# An antibody Fv at the surface of a GNAT family acetyltransferase

The starting design is an antibody Fv set against a GNAT family N-acetyltransferase from Bacillota. All structures and changes in binding described here are computational predictions, not experimental observations.

Target sequence: MVTISFKADENRSIALDENIEIGECTYQVSDGIWVINHTFVEPEYGGQGIAKQLVDNIIWQAREANTKVSATCSYAINLFNKTDDYNDVLIDD

Starting design: VH: QVQLVQSGAEVKKPGASVKVSCKGSGYTSTEYYMHWVRQAPGQRLEWIGEIDSDGSDTKYNQKFKGRVTLTVDISASTAYMELSSLRSEDTAVYYCARHDSDSFDVIWGQGTLVTVSS VL: DVVMTQSPLSLPVTPGEPASISCRSSQSLLNKLALSAFNWYLQKPGQSPQLLIYGVSNRASGVPDRFSGSGSGTDFTLKISRVEAEDVGVYYCMQMVKYPDTFGQGTKVEIK

In silico complex, binder last:
């Protein structure tokens, strides 16, 4: 069973299968904004929606911290531009 | 840099199906969306749909509803577009495209000519 | 669907002179992230499309600085400050904000 955890001191979400890390989503803090810059899932764990869960966990943490989010990784940009579900935390142009 | 190599040209009769492959090389571990786009002779580019790299999130242009299936074989680093119930209007060059992992560049496959003729 | 309307559809140019291509969307493309939401592509004869501008105004890797993009909302512009012979082909705008993704009709740039 894959679980999603947040590593605040490492600026990332991780996906774990038991104790084995099999995916991550990272961000950098720039002027108080969390900029998602990398999303990875091990290929053998594909088809389970883990990449979206990794991003969504960062979004949940940003909402709790009252912090804005941006992205430079193309996966997250594609995800964010396709829905209104993230508008409350995404920065504007 | 990621490269996308598509399967070869195909000639099909009306009513048949075609399955175009798009194999990635120079692969990175970054998650992405693969897009499929076609271009009929002398026409504008037309978006067919998209699929994420783990195959769990697909969206289709409703113009093709029920005739297009997008899939991914993760172990083969290969995306597929299958178009069924072919018509002469489906004659086009079919492209796969995705973002490069290290930039916002978009990488396009070389295109696959599908000709539908009786 | 968001309709993307380019103007002009045919643009004969003299090398060394400026060129400008307009793209208007039928709906506002106010995006949450500027990157990858609105792009310009060039399709040279016999080739796959290639990205010129992403996120309205950012040049893709290797694209000369004679290309620039601007705009917001419904009105977008691609400018070529000095056209070169290698710039011939069909230019497309594209939006990725609302499903389905859509392209403009294309603007054919050719040397006169």
């Amino acid at each position: 069973m894959v679980t999603i955890s947040f590593k605040a001191d490492e600026n990332r979400s991780i996906a774990l299968d038991e104790n084995i890390e099999i995916g991550e989503c990272t961000y950098q803090v720039s002027d108080g904004i969390w900029v998602i810059n990398h999303t990875f899932v091990e290929p053998e764990y594909g088809g389970q929606g883990i990449a979206k869960q990794l991003v969504d966990n960062i979004i949940w943490q940003a909402r709790e911290a009252n912090t804005k989010v941006s992205a430079t990784c193309s996966y997250a940009i594609n995800l964010f531009n396709k829905t209104d579900d993230y508008n409350d935390v995404l920065i504007d142009d | 840099q990621v490269q996308l190599v598509q399967s070869g040209a195909e000639v099909k009769k009306p009513g048949a199906s075609v399955k175009v492959s798009c194999k990635g090389s120079g692969y990175t571990s970054t998650e992405y969306y693969m897009h499929w786009v076609r271009q009929a002779p002398g026409q504008r580019l037309e978006w067919i749909g998209e699929i994420d790299s783990d195959g769990s999130d697909t969206k289709y242009n409703q113009k093709f509803k029920g005739r297009v299936t997008l899939t991914v074989d993760i172990s083969a680093s290969t995306a597929y577009m299958e178009l069924s119930s072919l018509r002469s209007e489906d004659t086009a060059v079919y492209y796969c495209a995705r973002h490069d992992s290290d930039s916002f560049d978009v990488i396009w496959g070389q295109g696959t000519l599908v000709t539908v003729s009786s | 669907d968001v309709v993307m309307t380019q103007s002009p559809l045919s643009l004969p140019v003299t090398p060394g002179e400026p060129a400008s291509i307009s793209c208007r969307s039928s709906q506002s493309l106010l995006n949450k992230l500027a990157l990858s939401a609105f792009n310009w592509y060039l399709q040279k004869p016999g080739q796959s499309p290639q990205l010129l501008i992403y996120g309205v105004s950012n040049r893709a890797s290797g694209v000369p600085d004679r290309f620039s993009g601007s705009g917001s909302g419904t009105d977008f512009t691609l400018k070529i400050s000095r056209v070169e012979a290698e710039d011939v082909g069909v230019y497309y705008c594209m939006q990725m904000v609302k499903y389905p993704d859509t392209f403009g009709q294309g603007t054919k740039v050719e040397i006169k």

Numbering is sequential along each chain; binder residues are marked VH or VL, and unmarked residues belong to the target. In CDR-H1, VH E31 hydrogen-bonds to the backbone of the target strand at T39 and V41, while VH D54 in CDR-H2 meets the loop at G46 and G47. Both chains gather around the helix running from S74 to K82.

## 1. VH Y33->D and VL S36->V

Combining VH Y33->D with VL S36->V gives a poorer predicted binder. In the parent, VH Y33 rests against Y75 and N78, and VL S36 grazes I77. The candidate cannot be placed reliably, and although losing the aromatic ring is a plausible cause, the changes cannot be separated.

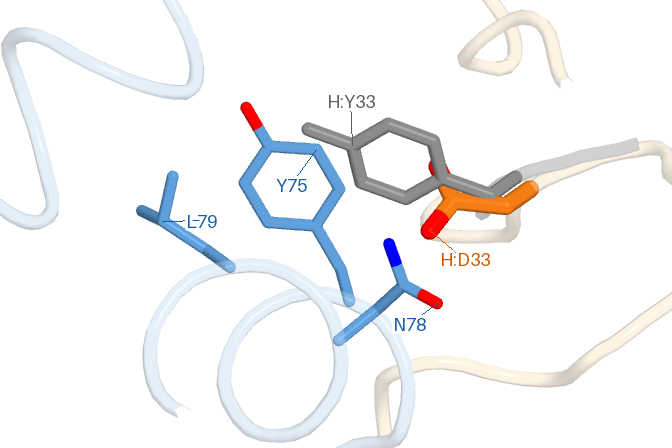
VH Y33->D overlaid on the parent's pose, with the old side chain gray, the new one orange and target Y75, N78 and L79 blue. Throughout, dashed lines are the polar contacts of just the one model drawn; the description keeps to bonds found in a majority of the models.

## 2. VH D52->G and VH D54->P

Predicted affinity falls with VH D52->G and VH D54->P. VH D52 only brushes Y75, but VH D54 shares a backbone hydrogen bond with G47. The new pose is uncertain; either flexible glycine or rigid proline, which lacks an amide hydrogen, could upset that pairing.

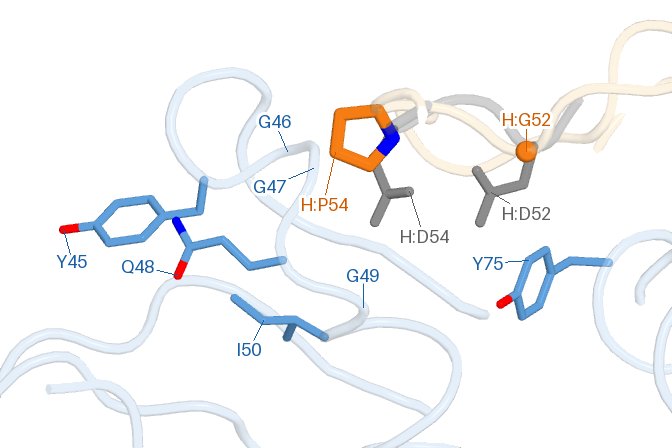
VH D52->G and VH D54->P overlaid on the parent's pose near G46, G47 and Y75.

## 3. VH E50->L

VH E50->L is expected to hurt. The parent's glutamate forms a salt bridge with K82, which leucine cannot do. No dependable pose emerges, but the lysine probably needs its acidic partner.

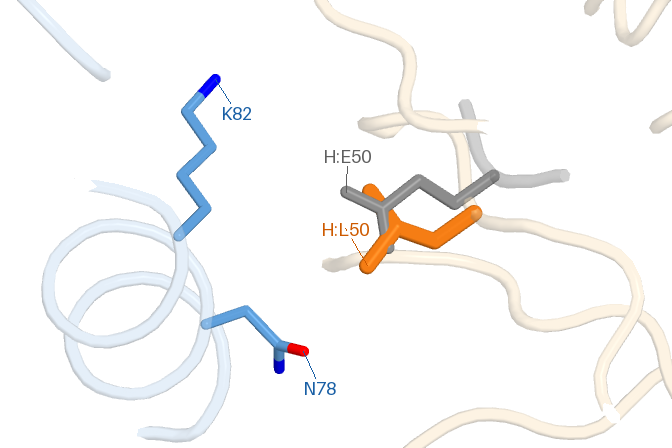
VH E50->L beside N78 and K82.

## 4. VL Y99->R

VL Y99->R is predicted to impair binding severely. The tyrosine lies against K82, so arginine would bring like charges together. Repulsion is a reasonable inference, though the candidate's placement is unresolved.

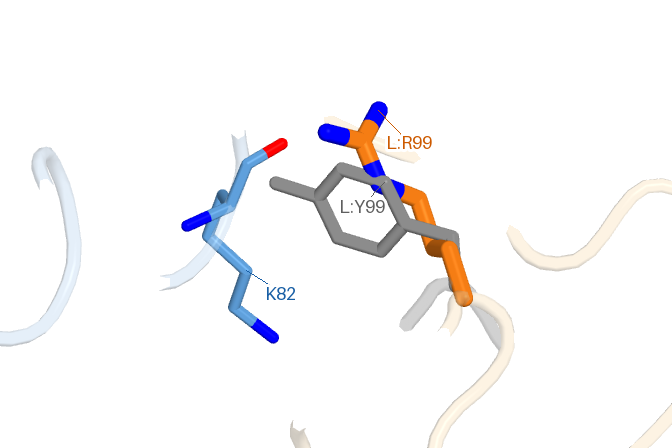
VL Y99->R overlaid on the parent's pose beside K82.

## 5. VH D52->F

With VH D52->F, predicted affinity falls sharply. The aspartate makes only glancing contact with Y75, and a bulky ring may not fit in its place. Without a trustworthy pose, this remains conjecture.

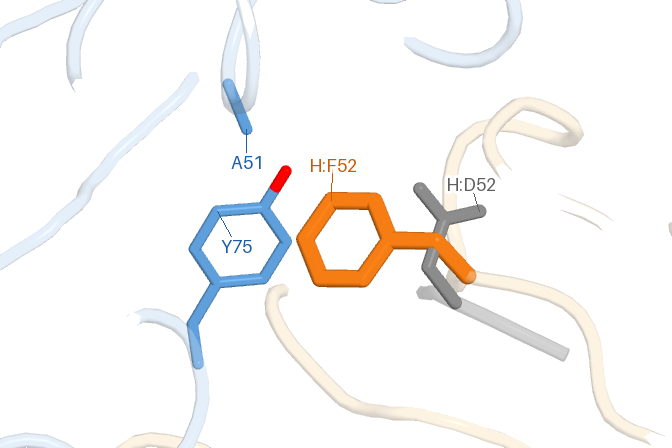
VH D52->F near A51 and Y75.

## 6. VL K32->E

The charge reversal VL K32->E makes a poorer predicted binder. The lysine hydrogen-bonds to the backbone of F80 and T83 and pairs with D84. Glutamate cannot donate those bonds and might repel D84, although its position is uncertain.

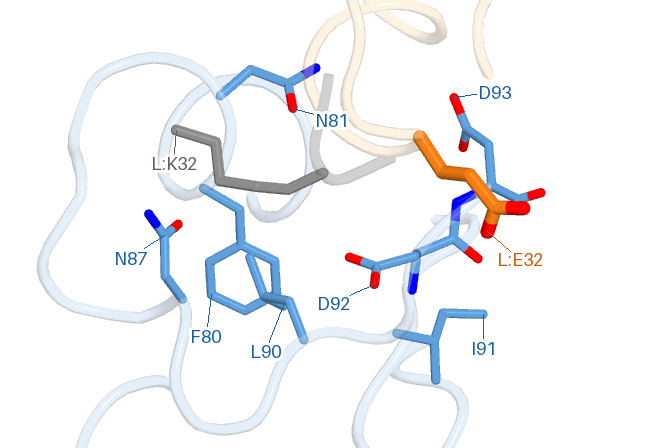
VL K32->E overlaid on the parent's pose near F80, N81, D92 and D93.

## 7. VH Y33->L

VH Y33->L is expected to hurt greatly. The tyrosine's packing with Y75 and N78 gives way to no reliable arrangement. Hydrophobicity alone appears insufficient, and a need for tyrosine's ring or hydroxyl would also fit candidate 1.

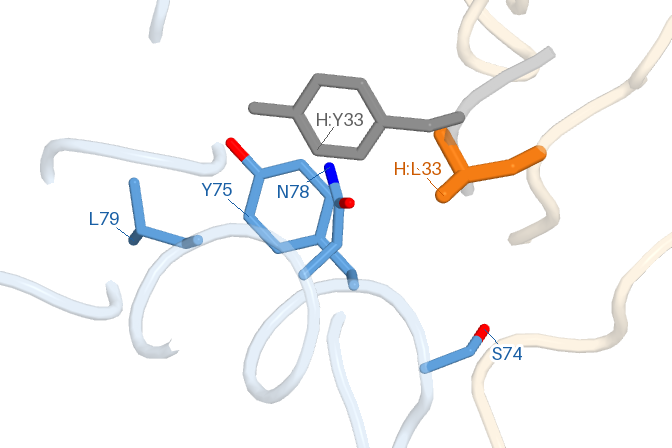
VH Y33->L beside S74, Y75, N78 and L79.

## 8. VH F104->S

VH F104->S leaves predicted affinity essentially unchanged. Phenylalanine sits against T72 and I77, whereas serine scarcely reaches I77, and VL L35 also loses its contact there. This packing seems dispensable. The starting design remains the parent.

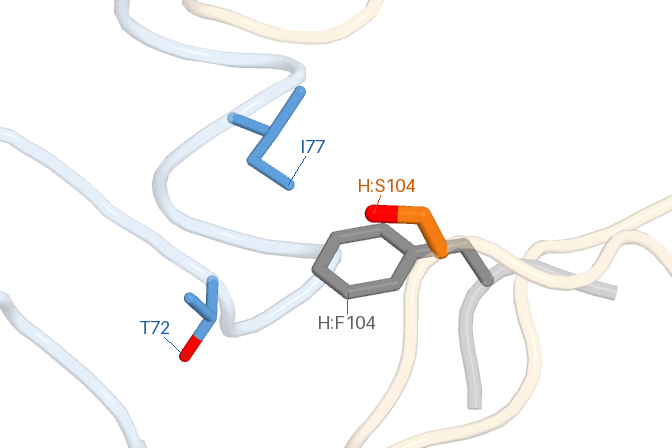
VH F104->S near T72 and I77.

## 9. VL L29->F

Predicted affinity rises with VL L29->F, and this candidate becomes the parent. Neither side chain contacts the target steadily, so the effect is probably indirect, perhaps through the shape of CDR-L1. VL K32 leaves N81 and T83 for packing and a backbone hydrogen bond with D93. Further away, VH T30 gains contact with P43, and VH H35 loses its bond to N78.

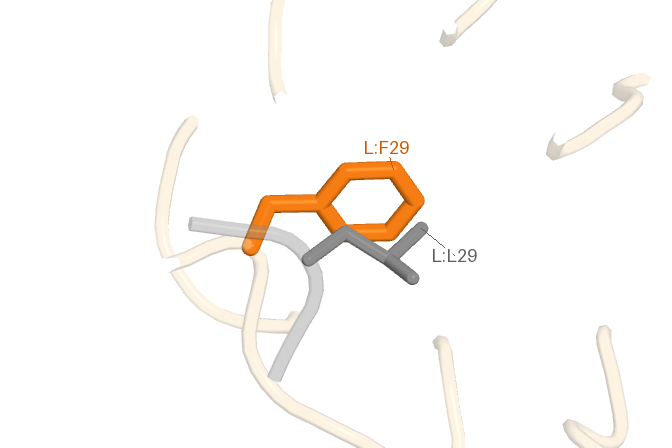
VL L29->F, with the earlier binder overlaid on the new pose.

## 10. VL K32->Y and VL M96->E

Together, VL K32->Y and VL M96->E are predicted to impair binding. Tyrosine keeps the backbone bond to D93 but loses the packing there, and VL L33 slips from I77. VL E96, like the methionine, only skims K82. Removing a positive charge beside the target's acidic end may matter, but either change could be responsible.

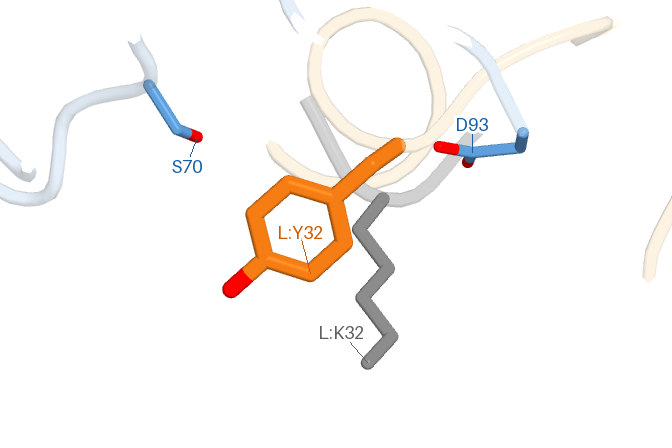
VL K32->Y near S70 and D93.

## 11. VH H99->A

VH H99->A yields a poorer predicted binder. Histidine fits against S74, which alanine hardly reaches, suggesting that the start of the helix needs a larger partner.

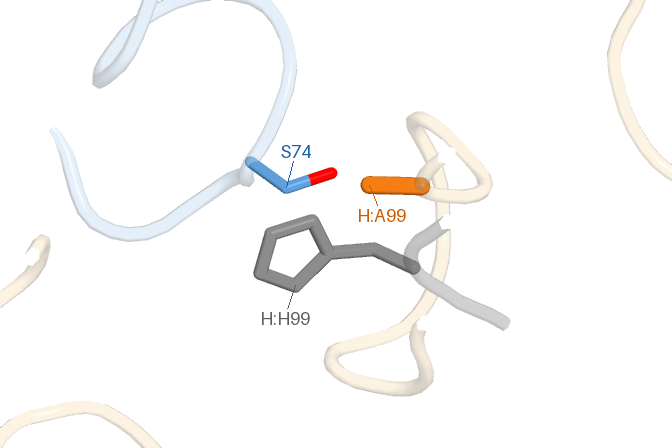
VH H99->A beside S74.

## 12. VH H99->T and VL A37->Y

The pair VH H99->T and VL A37->Y is expected to hurt. Threonine hydrogen-bonds to S74, and tyrosine both bonds to and lies against N81. However, VL K32 loses its backbone bond to D93, and VL L33 loses its I77 packing and backbone bond to N81. The new bonds apparently fail to repay these losses, and neither change is isolated.

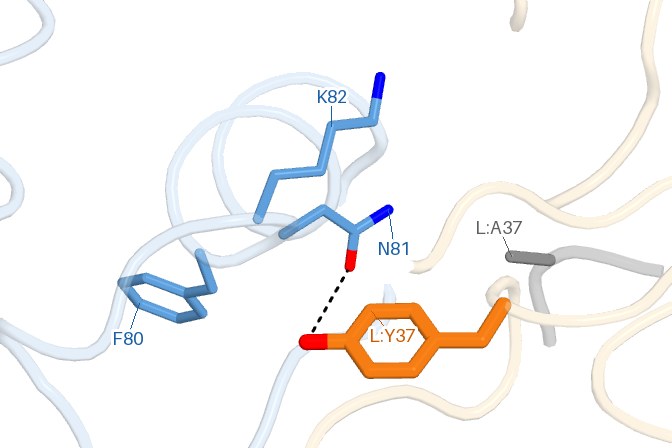
VL A37->Y beside F80, N81 and K82.

## 13. VH S29->P

VH S29->P is predicted to improve binding and is carried forward. Serine's hydrogen bond to the T39 backbone is exchanged for proline packing against F40. VH E31 regains its backbone pairing with T39 and VH I74 its contact with P43, while VH T30 releases V41 and P43. Proline suits an aromatic face and may also steady CDR-H1 along the strand.

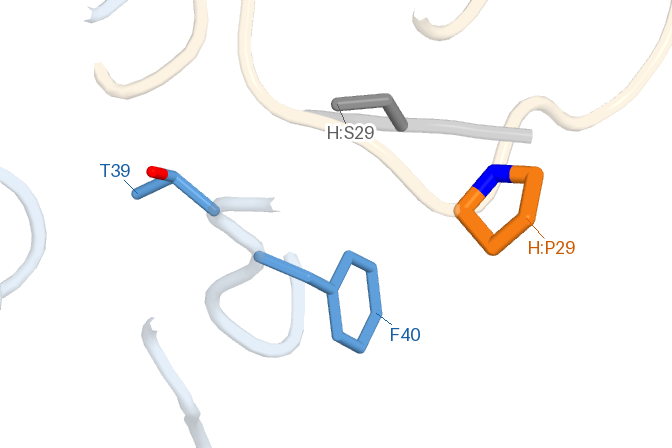
VH S29->P beside T39 and F40.

## 14. VH S103->D

VH S103->D makes no appreciable difference to predicted binding, and the parent is retained. Neither residue has a lasting contact with the target.

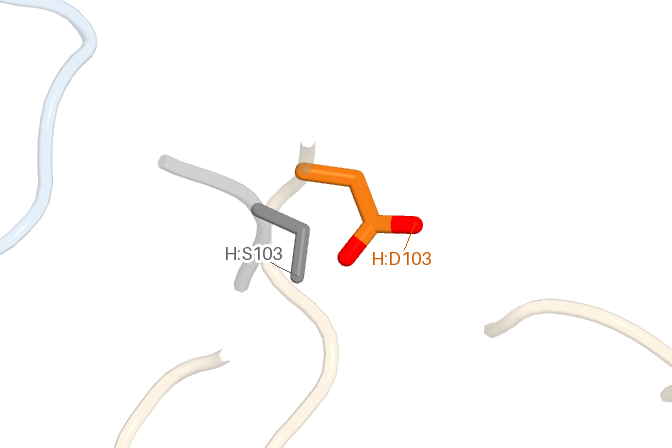
The site of VH S103->D.

## 15. VH S103->D and VL S36->A

VH S103->D combined with VL S36->A gives a better predicted binder, and both changes enter the parent. VH D103 still has no steady contact, while alanine, like serine, lies against I77. Elsewhere, VH D54 gains hydrogen bonds to the backbone of G47 and Q48, and VH E31 loses packing with V41. Since the aspartate alone is neutral, the gain points to alanine, plausibly a better match for nonpolar I77, though a joint effect remains possible.

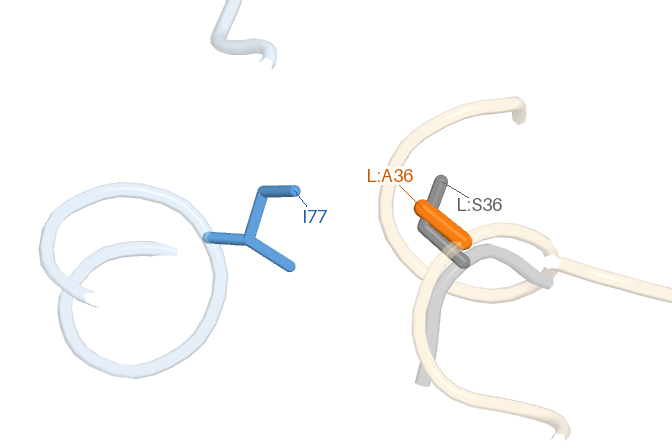
VL S36->A beside I77.

## 16. VL A37->S and VL M96->L

Predicted affinity falls steeply with VL A37->S and VL M96->L. Both positions touch the helix only lightly, before and after, so local contacts do not explain the drop. It may reflect more distant losses: VH D54 gives up its added bonds to G47 and Q48, and VL N31 leaves D93.

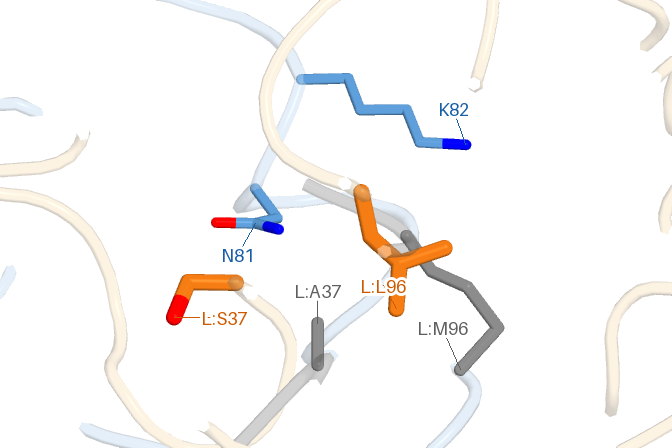
VL A37->S and VL M96->L near N81 and K82.

## 17. VH E50->N and VL N31->H

The candidate carrying VH E50->N and VL N31->H is a much poorer predicted binder. Asparagine keeps the hydrogen bond to N78 but loses the K82 salt bridge, although VH D57 picks one up. Histidine trades packing with D93 for a bond to D92, while VL K32 loses its bond to D93 and VH D54 those to Q48 and G49. The missing charge echoes candidate 3, but both changes may contribute.

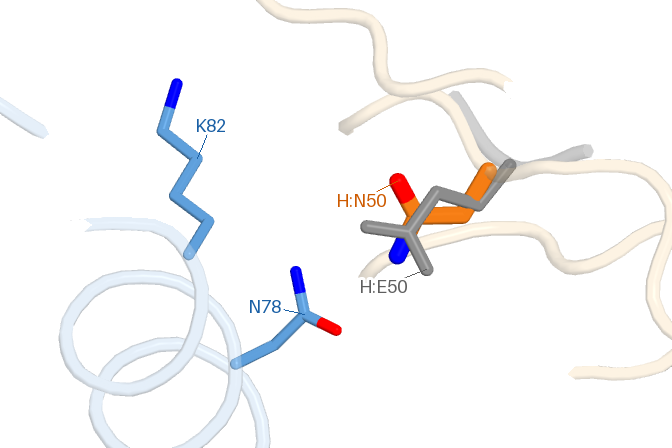
VH E50->N beside N78 and K82.

## What the target asks of a binder

Candidate 15 is the best design overall and a far better predicted binder than the start. It carries VH S29->P, VH S103->D, VL L29->F and VL S36->A.

Final design: VH: QVQLVQSGAEVKKPGASVKVSCKGSGYTPTEYYMHWVRQAPGQRLEWIGEIDSDGSDTKYNQKFKGRVTLTVDISASTAYMELSSLRSEDTAVYYCARHDSDDFDVIWGQGTLVTVSS VL: DVVMTQSPLSLPVTPGEPASISCRSSQSFLNKLALAAFNWYLQKPGQSPQLLIYGVSNRASGVPDRFSGSGSGTDFTLKISRVEAEDVGVYYCMQMVKYPDTFGQGTKVEIK

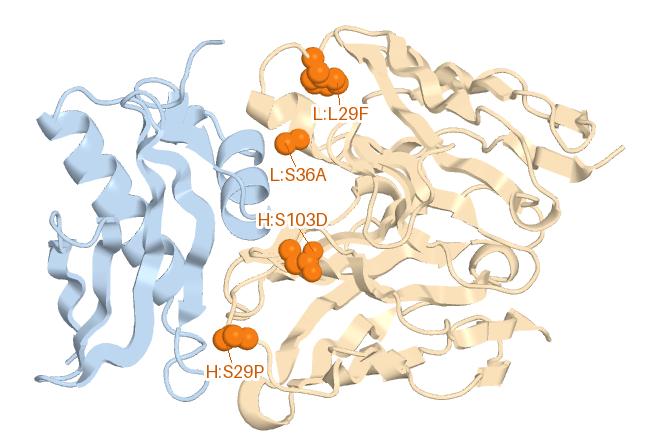
The final complex, with the target pale blue, the binder pale orange and the changed side chains as orange spheres.

Along the target helix, the predictions favor tyrosine at VH 33 against Y75 and N78, histidine at VH 99 against S74, and probably a small nonpolar residue at VL 36, which joins VL L33 on I77. K82 is best met by acidic VH E50 and aromatic VL Y99, with VL D101 also forming a salt bridge.

Away from the helix, they favor proline at VH 29 against F40 and phenylalanine at VL 29 as indirect support. The modelled hydrogen bonds of VH E31 with the strand, VH D54 with G47 to G49, and VL K32 with D93 appear worth preserving, whereas VH 103 and VH 104 tolerate the changes tried.

The predictions argue against adding positive charge or removing acid near K82, placing acid at VL 32, and putting a bulky ring at VH 52. They also counsel caution at VL 37 and VL 96, where every paired change tried lowers predicted affinity despite the lightness of the original contacts.